The target is UPF0311 protein E4J89_10225, a bacterial protein; the sequence shown may be only one domain of it.

Target sequence: MTTNVDKNTPTTLSFGTENPSIGSIELEYAFSIRIDFTERVRFQTPAGKRSYVPAAGGEIWGPRLQGRVVGGSGADYAGVYGLDAHYMLEASDGSPIYIHNSGYLYPMDGSETRLDDPSWGGDREFYFRITPRFDAPVGPHDWLTRTIIVGTGQRVANPDHTVFTYYAVK

Starting binder, a minibinder: MEFVKELDLDEFFKLMREASENPEEVEFIALPLSLQKALKSDLPAFKSGDYVYFVILKKKKARIYRVPSLEELEREVR

Predicted complex (target, then binder):
């Protein structure tokens, strides 16, 4: 019997190894923002401690956006477990960009959040995750208005600022 | 990993701005979660030339290190 190996037959008979992925999610680094803060205003409300934290300015860098934080344009209205900030950004081309930067910040060791202590944080491990929303003029930056963006933050004392790292969800 | 340089924060942020303006020579790379945890840093790495650089912010300074690749770094911190 002359065996004619079917050249179209795979060298291994593999079945069921083709599993199309549905709904995969990937994070692509987009840009970072340093936000510099000025004097905070702290007070106790019936729902908990709050801190009003004006933005003094800052810088934006990264592959998808470069520019600055417009000083005096807004503030974070921070609570015990998170942040709720509104600022204006200015892209390097002069375009205004609005950001509503909200999210969660709390120590993972279970200690009390110390909004009243600018040195609080240091080497402490935090859950610091943000889900910003942006608005931008029609043009090169309007991808911000139709992209889910998530991020992380790293507080840095002395001087008092935060570096946020933003990722586009793909 | 190899220590490269320590910068004050203003110098570091200026460097990051310059790197962003030079995408043909500098590529920013997200750190996988395992490295973020091991390094206690969420700052993206950046590749330039034959090396990948990563940054640790500590107090008022930025310490920059380099490795041949993130895969190599993952092996070192495992």
């Amino acid at each position: 019997m002359t065996t004619n190996v079917d050249k179209n037959t795979p060298t291994t008979l593999s079945f069921g190894t083709e599993n199309p992925s549905i709904g995969s999610i990937e994070l692509e680094y987009a840009f970072s923002i340093r936000i510099d803060f000025t004097e905070r205003v702290r007070f106790q409300t019936p729902a908990g401690k709050r801190s009003y934290v004006p933005a003094a300015g800052g810088e934006i860098w990264g592959p998808r956006l470069q520019g600055r934080v417009v000083g005096g344009s807004g503030a974070d209205y921070a609570g015990v477990y998170g942040l709720d900030a509104h600022y204006m950004l200015e892209a390097s081309d002069g375009s205004p960009i609005y950001i509503h930067n909200s999210g969660y910040l709390y120590p993972m060791d279970g200690s009390e959040t110390r909004l009243d202590d600018p040195s609080w944080g240091g080497d402490r491990e935090f859950y610091f995750r943000i889900t910003p929303r942006f608005d931008a003029p029609v043009g090169p930056h309007d991808w911000l208005t139709r992209t889910i963006i998530v991020g992380t933050g790293q507080r840095v004392a002395n001087p008092d600022h935060t570096v946020f790292t933003y990722y586009a969800v793909k | 990993m190899e220590f490269v340089k320590e910068l004050d924060l203003d110098e570091f942020f200026k460097l990051m701005r310059e790197a962003s303006e030079n995408p043909e020579e500098v590529e920013f790379i997200a750190l996988p979660l395992s490295l973020q945890k091991a390094l206690k840093s969420d700052l993206p790495a950046f590749k330039s030339g034959d090396y990948v650089y990563f940054v640790i912010l500590k107090k008022k300074k930025a310490r920059i290190y380099r490795v041949p690749s993130l895969e190599e770094l993952e092996r070192e911190v495992r």

Every structure and every outcome below is computed by a structure prediction model, and none has been tested at the bench.

## Round 1: Met16, Ser41 and Lys60

The starting design is the first incumbent. Its Met16, on helix 1, lies against the target's Trp61. In its loops, Ser41 comes only faintly near the target's Gln154, and Lys60 rests on the target's Asn158. Describe the change in predicted affinity resulting from Met16→Ile + Ser41→Asp + Lys60→Ile.

Predicted affinity falls, and by a wide margin. The model no longer settles on a clear placement for the binder, so there are no new contacts to read. Ile is as greasy as Met, so a loss of greasiness at position 16 is not the explanation, and the three edits cannot be told apart. The starting design stays the incumbent.

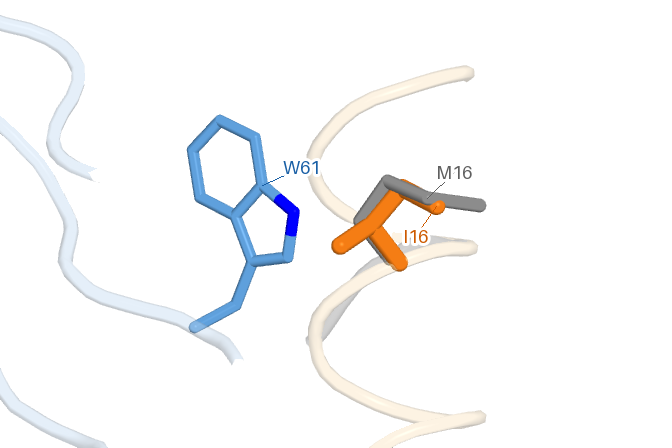
Met16→Ile close up, with the old side chain gray, the new one orange and the target's Trp61 blue, the variant laid onto the earlier design's pose. Dashes in these pictures mark polar contacts in a single prediction; only those that persist from model to model count as bonds in the text.

## Round 2: Leu9 and Leu43

In the incumbent, Leu9 on helix 1 sits loosely near the target's Val156, Pro159 and His161, while Leu43, in a loop, presses on the target's Val163. Is Leu9→Met + Leu43→Arg harmful or helpful?

Harmful, apparently: the predicted loss is large, and the binder's placement becomes unclear. A likely contributor is Arg43, which brings a charge to a spot where Leu met a greasy valine, though Met9 changed alongside it. The incumbent is unchanged.

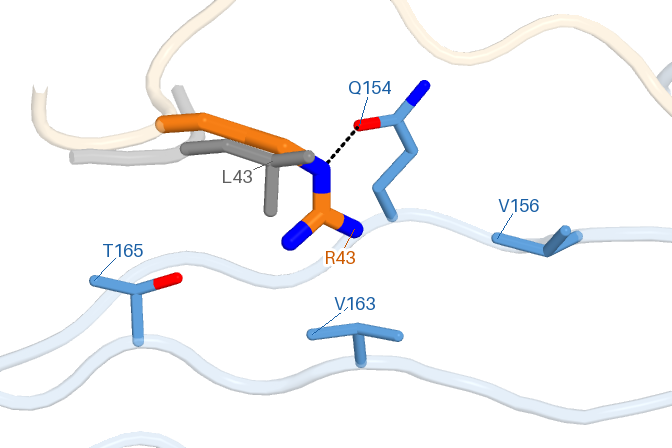
Leu43→Arg close up, with the target's Gln154, Val156, Val163 and Thr165.

## Round 3: Phe13, Arg17 and Asp42

On helix 1, Phe13 lies against the target's Arg34, Trp61 and Val163, and the side chain of Arg17 hydrogen-bonds to the backbone of the target's Gly67. In a loop, Asp42 hydrogen-bonds to the target's Thr152. So if I introduce Phe13→Glu + Arg17→Glu + Asp42→Ala, does predicted binding go down?

Yes, it drops steeply, and no dependable placement remains. Together the edits trade an aromatic ring for a charge, reverse the charge at position 17 and remove a polar group at 42. Any of these could plausibly hurt; the round cannot say which does. The incumbent stays.

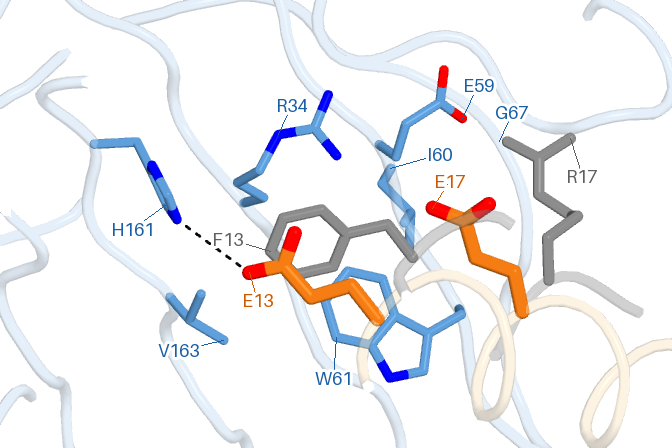
Phe13→Glu and Arg17→Glu close up, with the target's Arg34, Glu59, Ile60, Trp61, Gly67, His161 and Val163.

## Round 4: Ala30

Ala30, in a loop, touches the target's Tyr167. Would you be so kind as to tell me whether the Ala30→Arg variant is predicted to bind the target more tightly or more loosely than the incumbent does?

Neither; it is predicted to bind about as well. Arg30 keeps the contact with the target's Tyr167 and adds one with the target's Leu27. The longer side chain evidently fits here, but its extra reach seems to earn little by itself. Ala30 is kept.

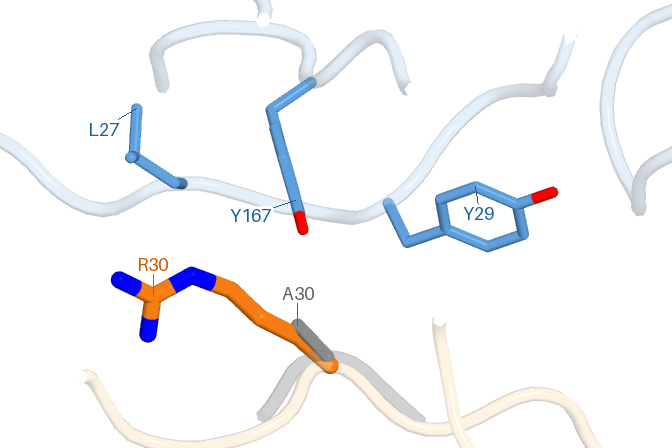
Ala30→Arg close up, with the target's Leu27, Tyr29 and Tyr167.

## Round 5: Leu9, Leu43 and Pro44

Leu9 and Leu43 are as before, the first loosely placed and the second against the target's Val163. Next to them in this round is Pro44, which touches the target's Tyr29 and Thr165. Consider Leu9→Lys + Leu43→Ser + Pro44→Glu. Does it raise, lower, or preserve predicted binding to the target?

It lowers it, far below the incumbent, and the placement is lost again. All three edits replace a greasy side chain with a polar or charged one, which probably suits this surface poorly, but their shares cannot be separated. The incumbent stays.

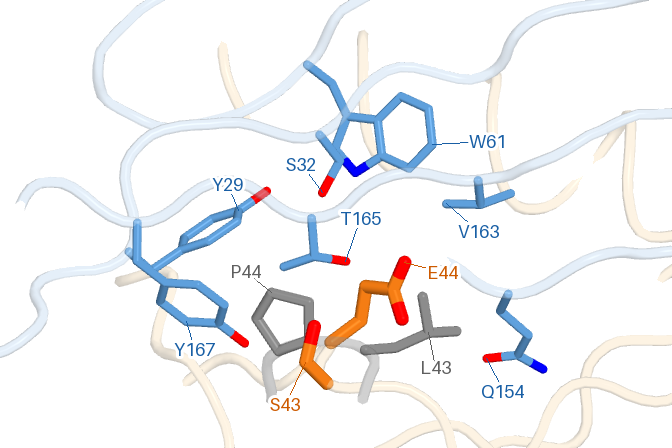
Pro44→Glu and Leu43→Ser close up, with the target's Tyr29, Ser32, Trp61, Gln154, Val163, Thr165 and Tyr167, the variant laid onto the earlier design's pose.

## Round 6: Phe13 and Ser41

Phe13 still lies on the target's Arg34, Trp61 and Val163, and Ser41 is only faintly near the target's Gln154. If we swap in the Phe13→Tyr + Ser41→Asn variant, is the binder predicted to hold onto the target any differently?

Yes, it is predicted to hold on better. Tyr13 keeps all three contacts and adds packing and a hydrogen bond with the target's His161. Asn41 now hydrogen-bonds to the target's Gln154, as does Asp42, while Ser20 gives up its packing on the target's Trp61. The new polar groups probably help, though the two edits are not separated. Both are carried forward in a new incumbent.

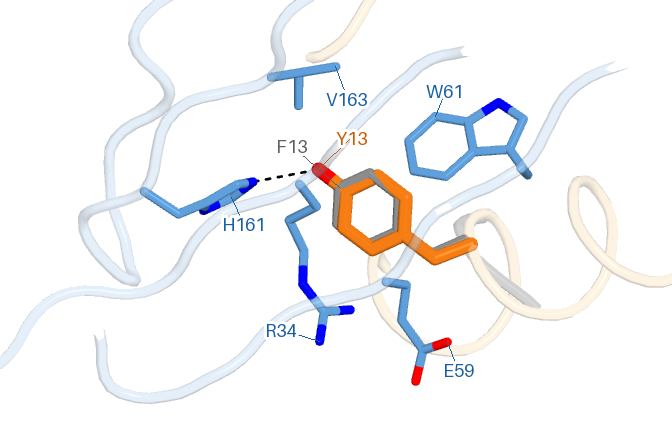
Phe13→Tyr close up, with the target's Arg34, Glu59, Trp61, His161 and Val163.

## Round 7: Met16, Lys40 and Asp42

Met16 packs on the target's Trp61, Lys40 passes loosely by the target's Asp123, and Asp42 hydrogen-bonds to the target's Thr152 and Gln154. Describe the change in predicted affinity resulting from Met16→His + Lys40→Ser + Asp42→Pro.

Predicted affinity falls, again by a lot. His16 still reaches the target's Trp61, but Ser40 and Pro42 have no lasting contact with the target, and Leu43 leaves the target's Val163, where Leu57 now touches. Proline's side chain cannot make the hydrogen bonds Asp42 made, which may be part of the cost. The incumbent stands.

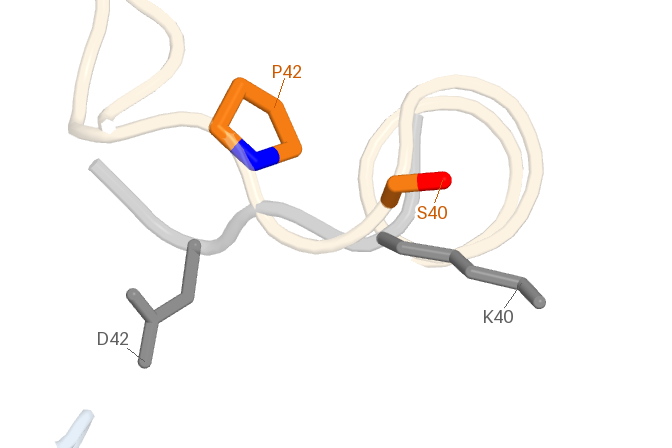
Asp42→Pro and Lys40→Ser close up, the old binder laid onto the new pose, with no target residue close enough to be drawn.

## Round 8: Arg17 and Asp42

In this incumbent Arg17 forms a salt bridge with the target's Glu59, and Asp42 has its hydrogen bonds to the target's Thr152 and Gln154. Is Arg17→His + Asp42→Tyr harmful or helpful?

Harmful, apparently: the predicted loss is plain, though not among the largest. His17 only grazes the target's Glu59, Ile60 and Trp61. Tyr42 stays against the target's Thr152 without the hydrogen bonds, and Pro44 loses the target's Thr165. Losing the charge pairing and the polar contacts together is the likely reason. The incumbent stays.

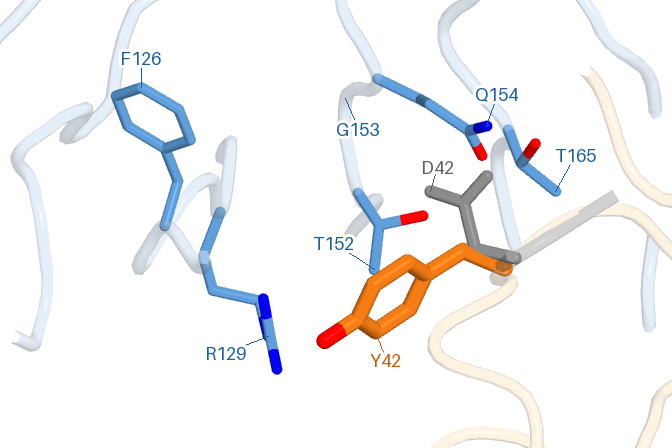
Asp42→Tyr close up, with the target's Phe126, Arg129, Thr152, Gly153, Gln154 and Thr165.

## Round 9: Lys40 and Leu43

Lys40 is loosely near the target's Asp123; Leu43 presses on the target's Val163. So if I introduce Lys40→Arg + Leu43→Gly, does predicted binding go down?

Yes, it drops plainly. The binder takes up a different pose, in which Arg40 is faintly near the target's Ala157 and Gly43 faintly near the target's Trp61. Glycine has no side chain to fill the place Leu held, a plausible cause, though Arg40 came with it. The incumbent is kept.

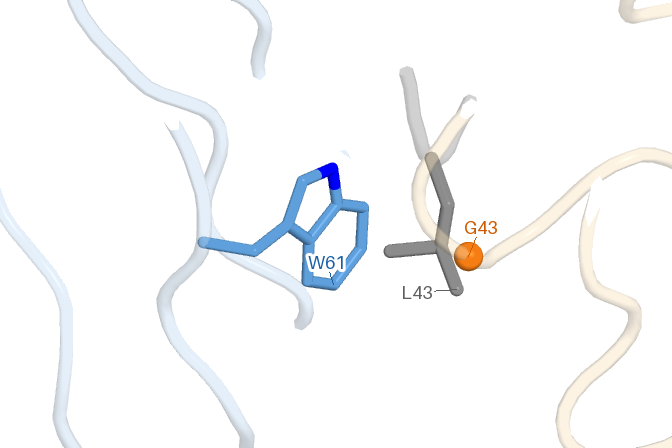
Leu43→Gly close up, with the target's Trp61, the old binder laid onto the new pose.

## Round 10: Tyr13, Met16 and Pro44

Tyr13 packs on the target's Arg34, Trp61, His161 and Val163 and hydrogen-bonds to that His161. Met16 lies on the target's Trp61, and Pro44 on the target's Tyr29 and Thr165. Would you be so kind as to tell me whether the Tyr13→Phe + Met16→Asn + Pro44→Phe variant is predicted to bind more tightly or more loosely than the incumbent does?

Much more loosely, unfortunately, with no clear placement left. Phe13 served in the starting design, so it is unlikely to account for this alone. Asn16, smaller and more polar than Met, and the bulky Phe44 are both suspects, and nothing here separates them. The incumbent stays.

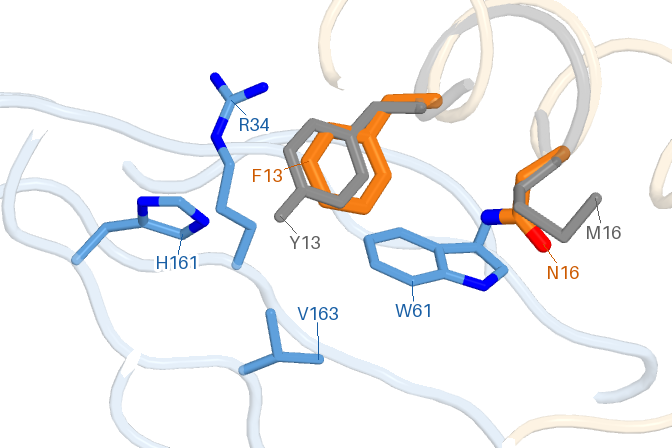
Tyr13→Phe and Met16→Asn close up, with the target's Arg34, Trp61, His161 and Val163, the variant laid onto the earlier design's pose.

## Round 11: Tyr13 and Asn41

Tyr13 has the contacts just described, and Asn41 hydrogen-bonds to the target's Gln154. Consider Tyr13→Met + Asn41→Ser. Does it raise, lower, or preserve predicted binding to the target?

It preserves it, near enough. Met13 touches the target's Arg34, Glu59 and Trp61 but leaves His161 and Val163. Ser41 keeps a hydrogen bond to the target's Gln154, and Leu9 now packs on the target's Arg34. Met is large and greasy enough, it seems, to stand in for the ring. Tyr13 and Asn41 remain.

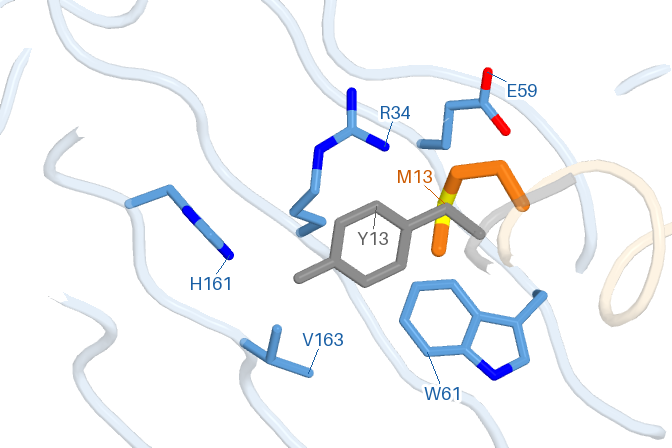
Tyr13→Met close up, with the target's Arg34, Glu59, Trp61, His161 and Val163.

## Round 12: Lys58

Lys58, on a strand, has no lasting contact with the target. If we swap in the Lys58→Arg variant, is the binder predicted to hold onto the target any differently?

Not really; about the same as before. Arg58 makes no lasting contact either, and the positive charge is unchanged, so little difference is expected. Lys58 stays.

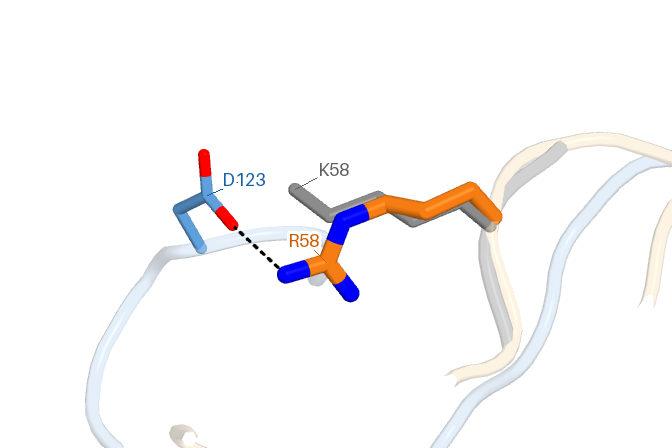
Lys58→Arg close up, with the target's Asp123.

## Round 13: Leu33

Leu33, on helix 2, is only faintly near the target's Arg129. Describe the change in predicted affinity resulting from Leu33→Ile.

Predicted affinity holds roughly steady. Ile33 loses even that faint contact, while Ser20 returns to the target's Trp61. One greasy side chain has replaced another at the margin of the interface, which probably explains the small effect. Leu33 stays.

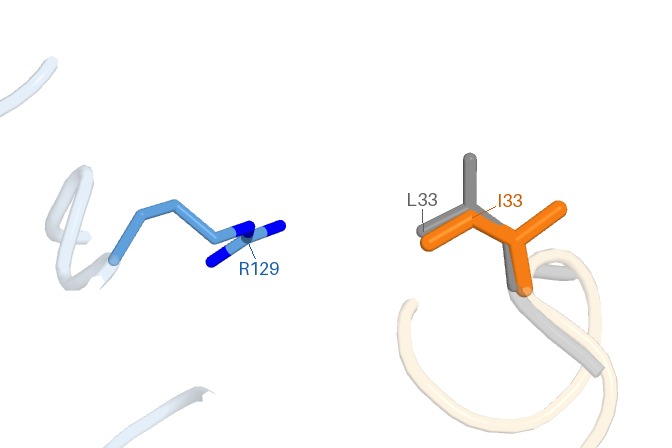
Leu33→Ile close up, with the target's Arg129.

## Round 14: Pro44

Pro44 packs on the target's Tyr29 and Thr165. Is Pro44→Ala harmful or helpful?

Helpful, apparently: the predicted gain is plain, and this edit stands alone. Ala44 touches the target's Trp61 instead. Tyr13 gains the target's Glu59, and Arg17 gains Ile60 and Gly67. There are losses too: Phe28 leaves the target's Tyr29 and Pro63, and Asp42 drops its hydrogen bond to Thr152. The smaller side chain may let helix 1 fit more snugly, but the mixed contacts do not settle it. Ala44 joins Tyr13 and Asn41 in the new incumbent.

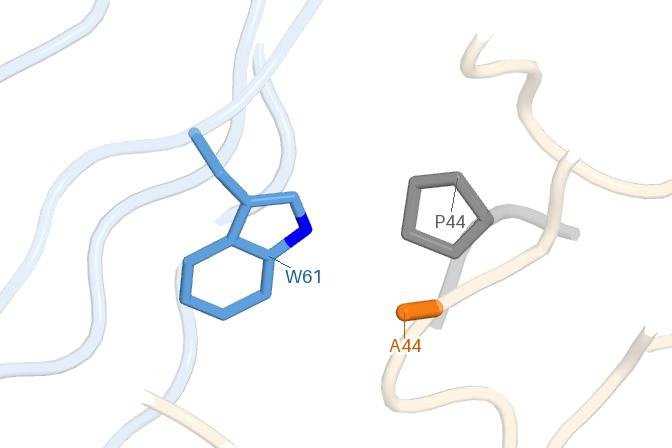
Pro44→Ala close up, with the target's Trp61, the old binder laid onto the new pose.

## Round 15: Arg17, Ser20 and Asn41

Arg17 pairs with the target's Glu59 and packs on Ile60 and Gly67. Ser20 packs on the target's Trp61 and Gly62, and its side chain hydrogen-bonds to Gly62's backbone. Asn41 hydrogen-bonds to the target's Gln154. So if I introduce Arg17→Ser + Ser20→Leu + Asn41→Thr, does predicted binding go down?

Yes, it drops heavily, and the placement is no longer clear. Ser17 cannot form the salt bridge and Leu20 cannot form the hydrogen bond, so both losses probably matter, in unknown proportion. The incumbent stays.

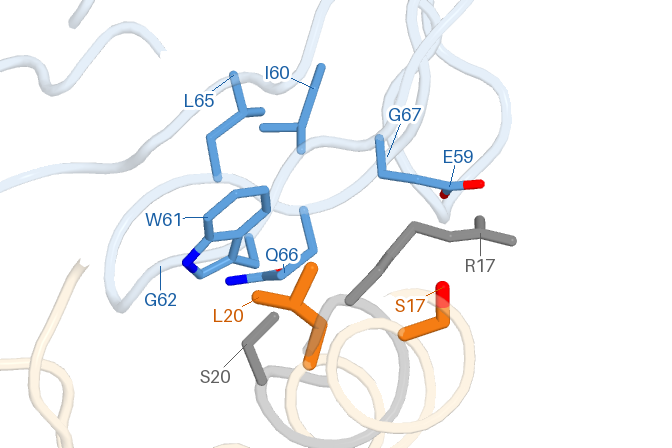
Ser20→Leu and Arg17→Ser close up, with the target's Glu59, Ile60, Trp61, Gly62, Leu65, Gln66 and Gly67, the variant laid onto the earlier design's pose.

## Round 16: Leu9, Ile29 and Ala30

Leu9 is loosely near the target's Arg34 and His161, and the binder's Ile29 loosely near the target's Tyr29. Ala30 packs on the target's Tyr29 and Tyr167. Would you be so kind as to tell me whether the Leu9→Tyr + Ile29→Phe + Ala30→Arg variant is predicted to bind more tightly or more loosely than the incumbent does?

Much more tightly, by prediction. Tyr9 now packs on the target's Val156, Asn158, Pro159 and His161. Arg30 adds the target's Thr165, Phe29 stays only loosely placed, and Ala44 leaves the target's Trp61. The large ring at position 9 brings the most new contact and is a likely contributor, but the three edits are not isolated. All three are carried forward.

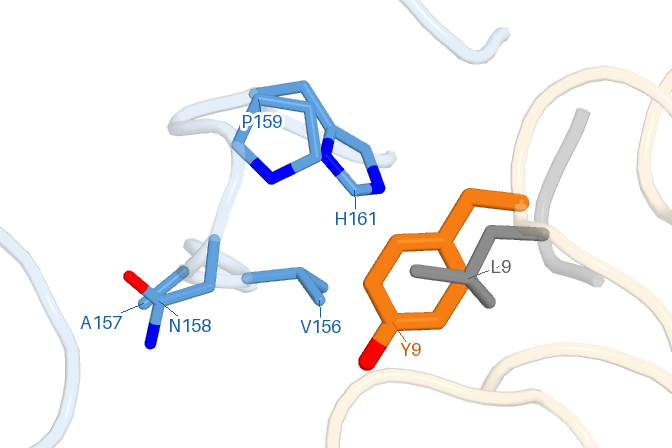
Leu9→Tyr close up, with the target's Val156, Ala157, Asn158, Pro159 and His161.

## Round 17: Tyr13

Tyr13 packs on the target's Arg34, Glu59, Trp61, His161 and Val163, with a hydrogen bond to His161. Consider Tyr13→His. Does it raise, lower, or preserve predicted binding to the target?

It lowers it severely, and no other edit shares the blame. His13 still packs on the target's Arg34, Trp61 and His161 and hydrogen-bonds to Arg34, but it loses Glu59 and Val163. Farther off, Tyr9 leaves the target's Asn158, Arg17 leaves Ile60 and Glu21 leaves Ser92. His is smaller than Tyr and more polar than Met, which may be why it suits the site poorly; the contacts alone do not explain so large a drop. Tyr13 stays.

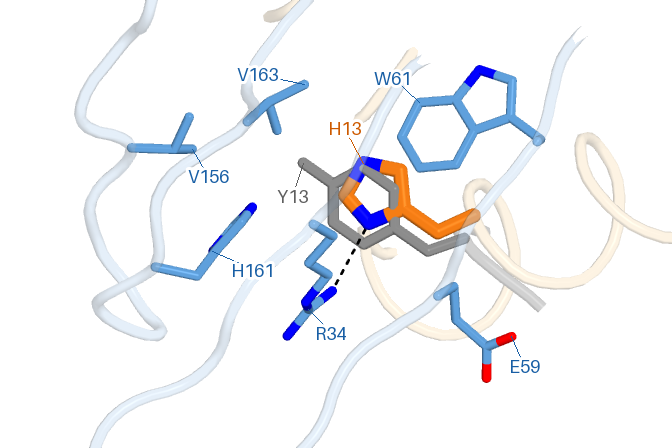
Tyr13→His close up, with the target's Arg34, Glu59, Trp61, Val156, His161 and Val163.

## Round 18: Tyr9, Glu21 and Phe29

Tyr9 packs on the target's Val156, Asn158, Pro159 and His161. Glu21 packs on the target's Gln66 and Ser92 and hydrogen-bonds to Ser92. Phe29 is loosely near the target's Tyr29. If we swap in the Tyr9→Trp + Glu21→Tyr + Phe29→Gln variant, is the binder predicted to hold onto the target any differently?

Yes, it is predicted to lose much of its hold. Trp9 keeps only the target's Val156, Tyr21 keeps Ser92 without the hydrogen bond, and Gln29 has no lasting contact. Asp10 also loses its salt bridge with the target's Arg34. Trp is bulkier than Tyr and may not fit the same space, though the edits came together. The incumbent stays.

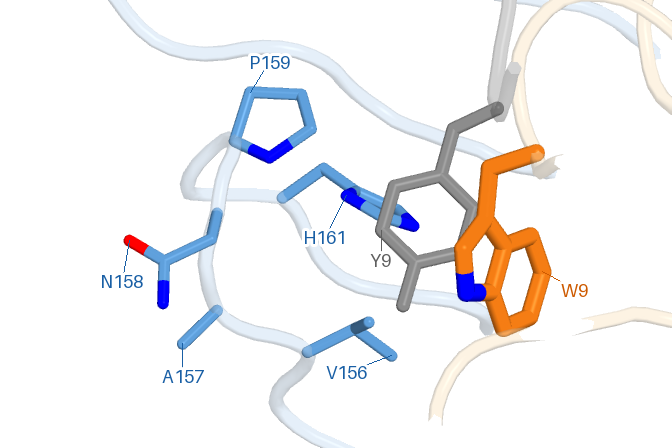
Tyr9→Trp close up, with the target's Val156, Ala157, Asn158, Pro159 and His161.

## The design that remains

The overall best is the incumbent from round 16, carrying Leu9→Tyr, Phe13→Tyr, Ile29→Phe, Ala30→Arg, Ser41→Asn and Pro44→Ala. It is predicted to bind far better than the starting design.

Final binder: MEFVKELDYDEFYKLMREASENPEEVEFFRLPLSLQKALKNDLAAFKSGDYVYFVILKKKKARIYRVPSLEELEREVR

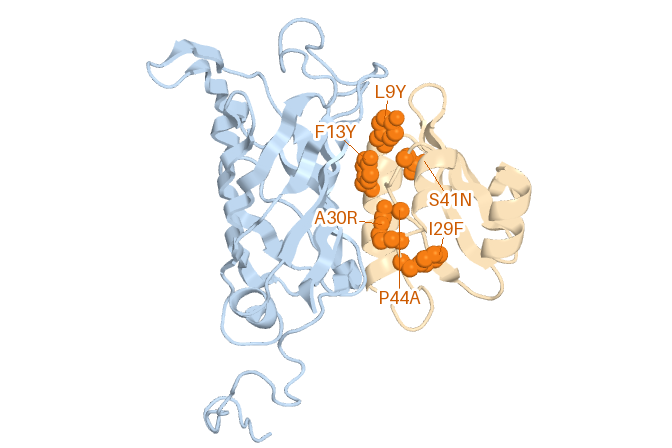
The whole final complex, target pale blue and binder pale orange, with the side chains that differ from the start as orange spheres.

## What this target wants from a binder

The predictions favor a helix 1 that covers the target's Trp61 and its neighbors. Position 13 wants a large, uncharged side chain: Tyr is the incumbent's choice and Met came out about even, while His alone is very costly and Glu failed in company. Position 16 favors Met on Trp61; Ile, His and Asn all appeared in losing sets, though never alone. Position 9 seems to reward Tyr near the target's Pro159 and His161, with its share of the gain unproven.

Polar partners matter around that core. Arg17 suits the target's Glu59, and Asp10 its Arg34. Ser20 and Glu21 hydrogen-bond to the target's Gly62 backbone and Ser92. Replacements at 17, 20 and 21 appeared only in losing combinations.

In the loops, Leu43 fits the target's Val163, and Arg, Ser and Gly there all came with losses. Small Ala44 is favored over Pro, on the evidence of a single edit. Position 41 accepts Asn or Ser beside the target's Gln154. Asp42 is worth keeping, although in the final design its backbone makes the hydrogen bond to Gln154, so the need for its side chain is less sure. Arg30 is tolerated alone and present in the best design.

What to avoid, then, is charge or lost bulk where the binder meets Trp61 and Val163, and loss of the positive charge facing Glu59. Conservative swaps at 33 and 58, at the margin, are predicted to change little.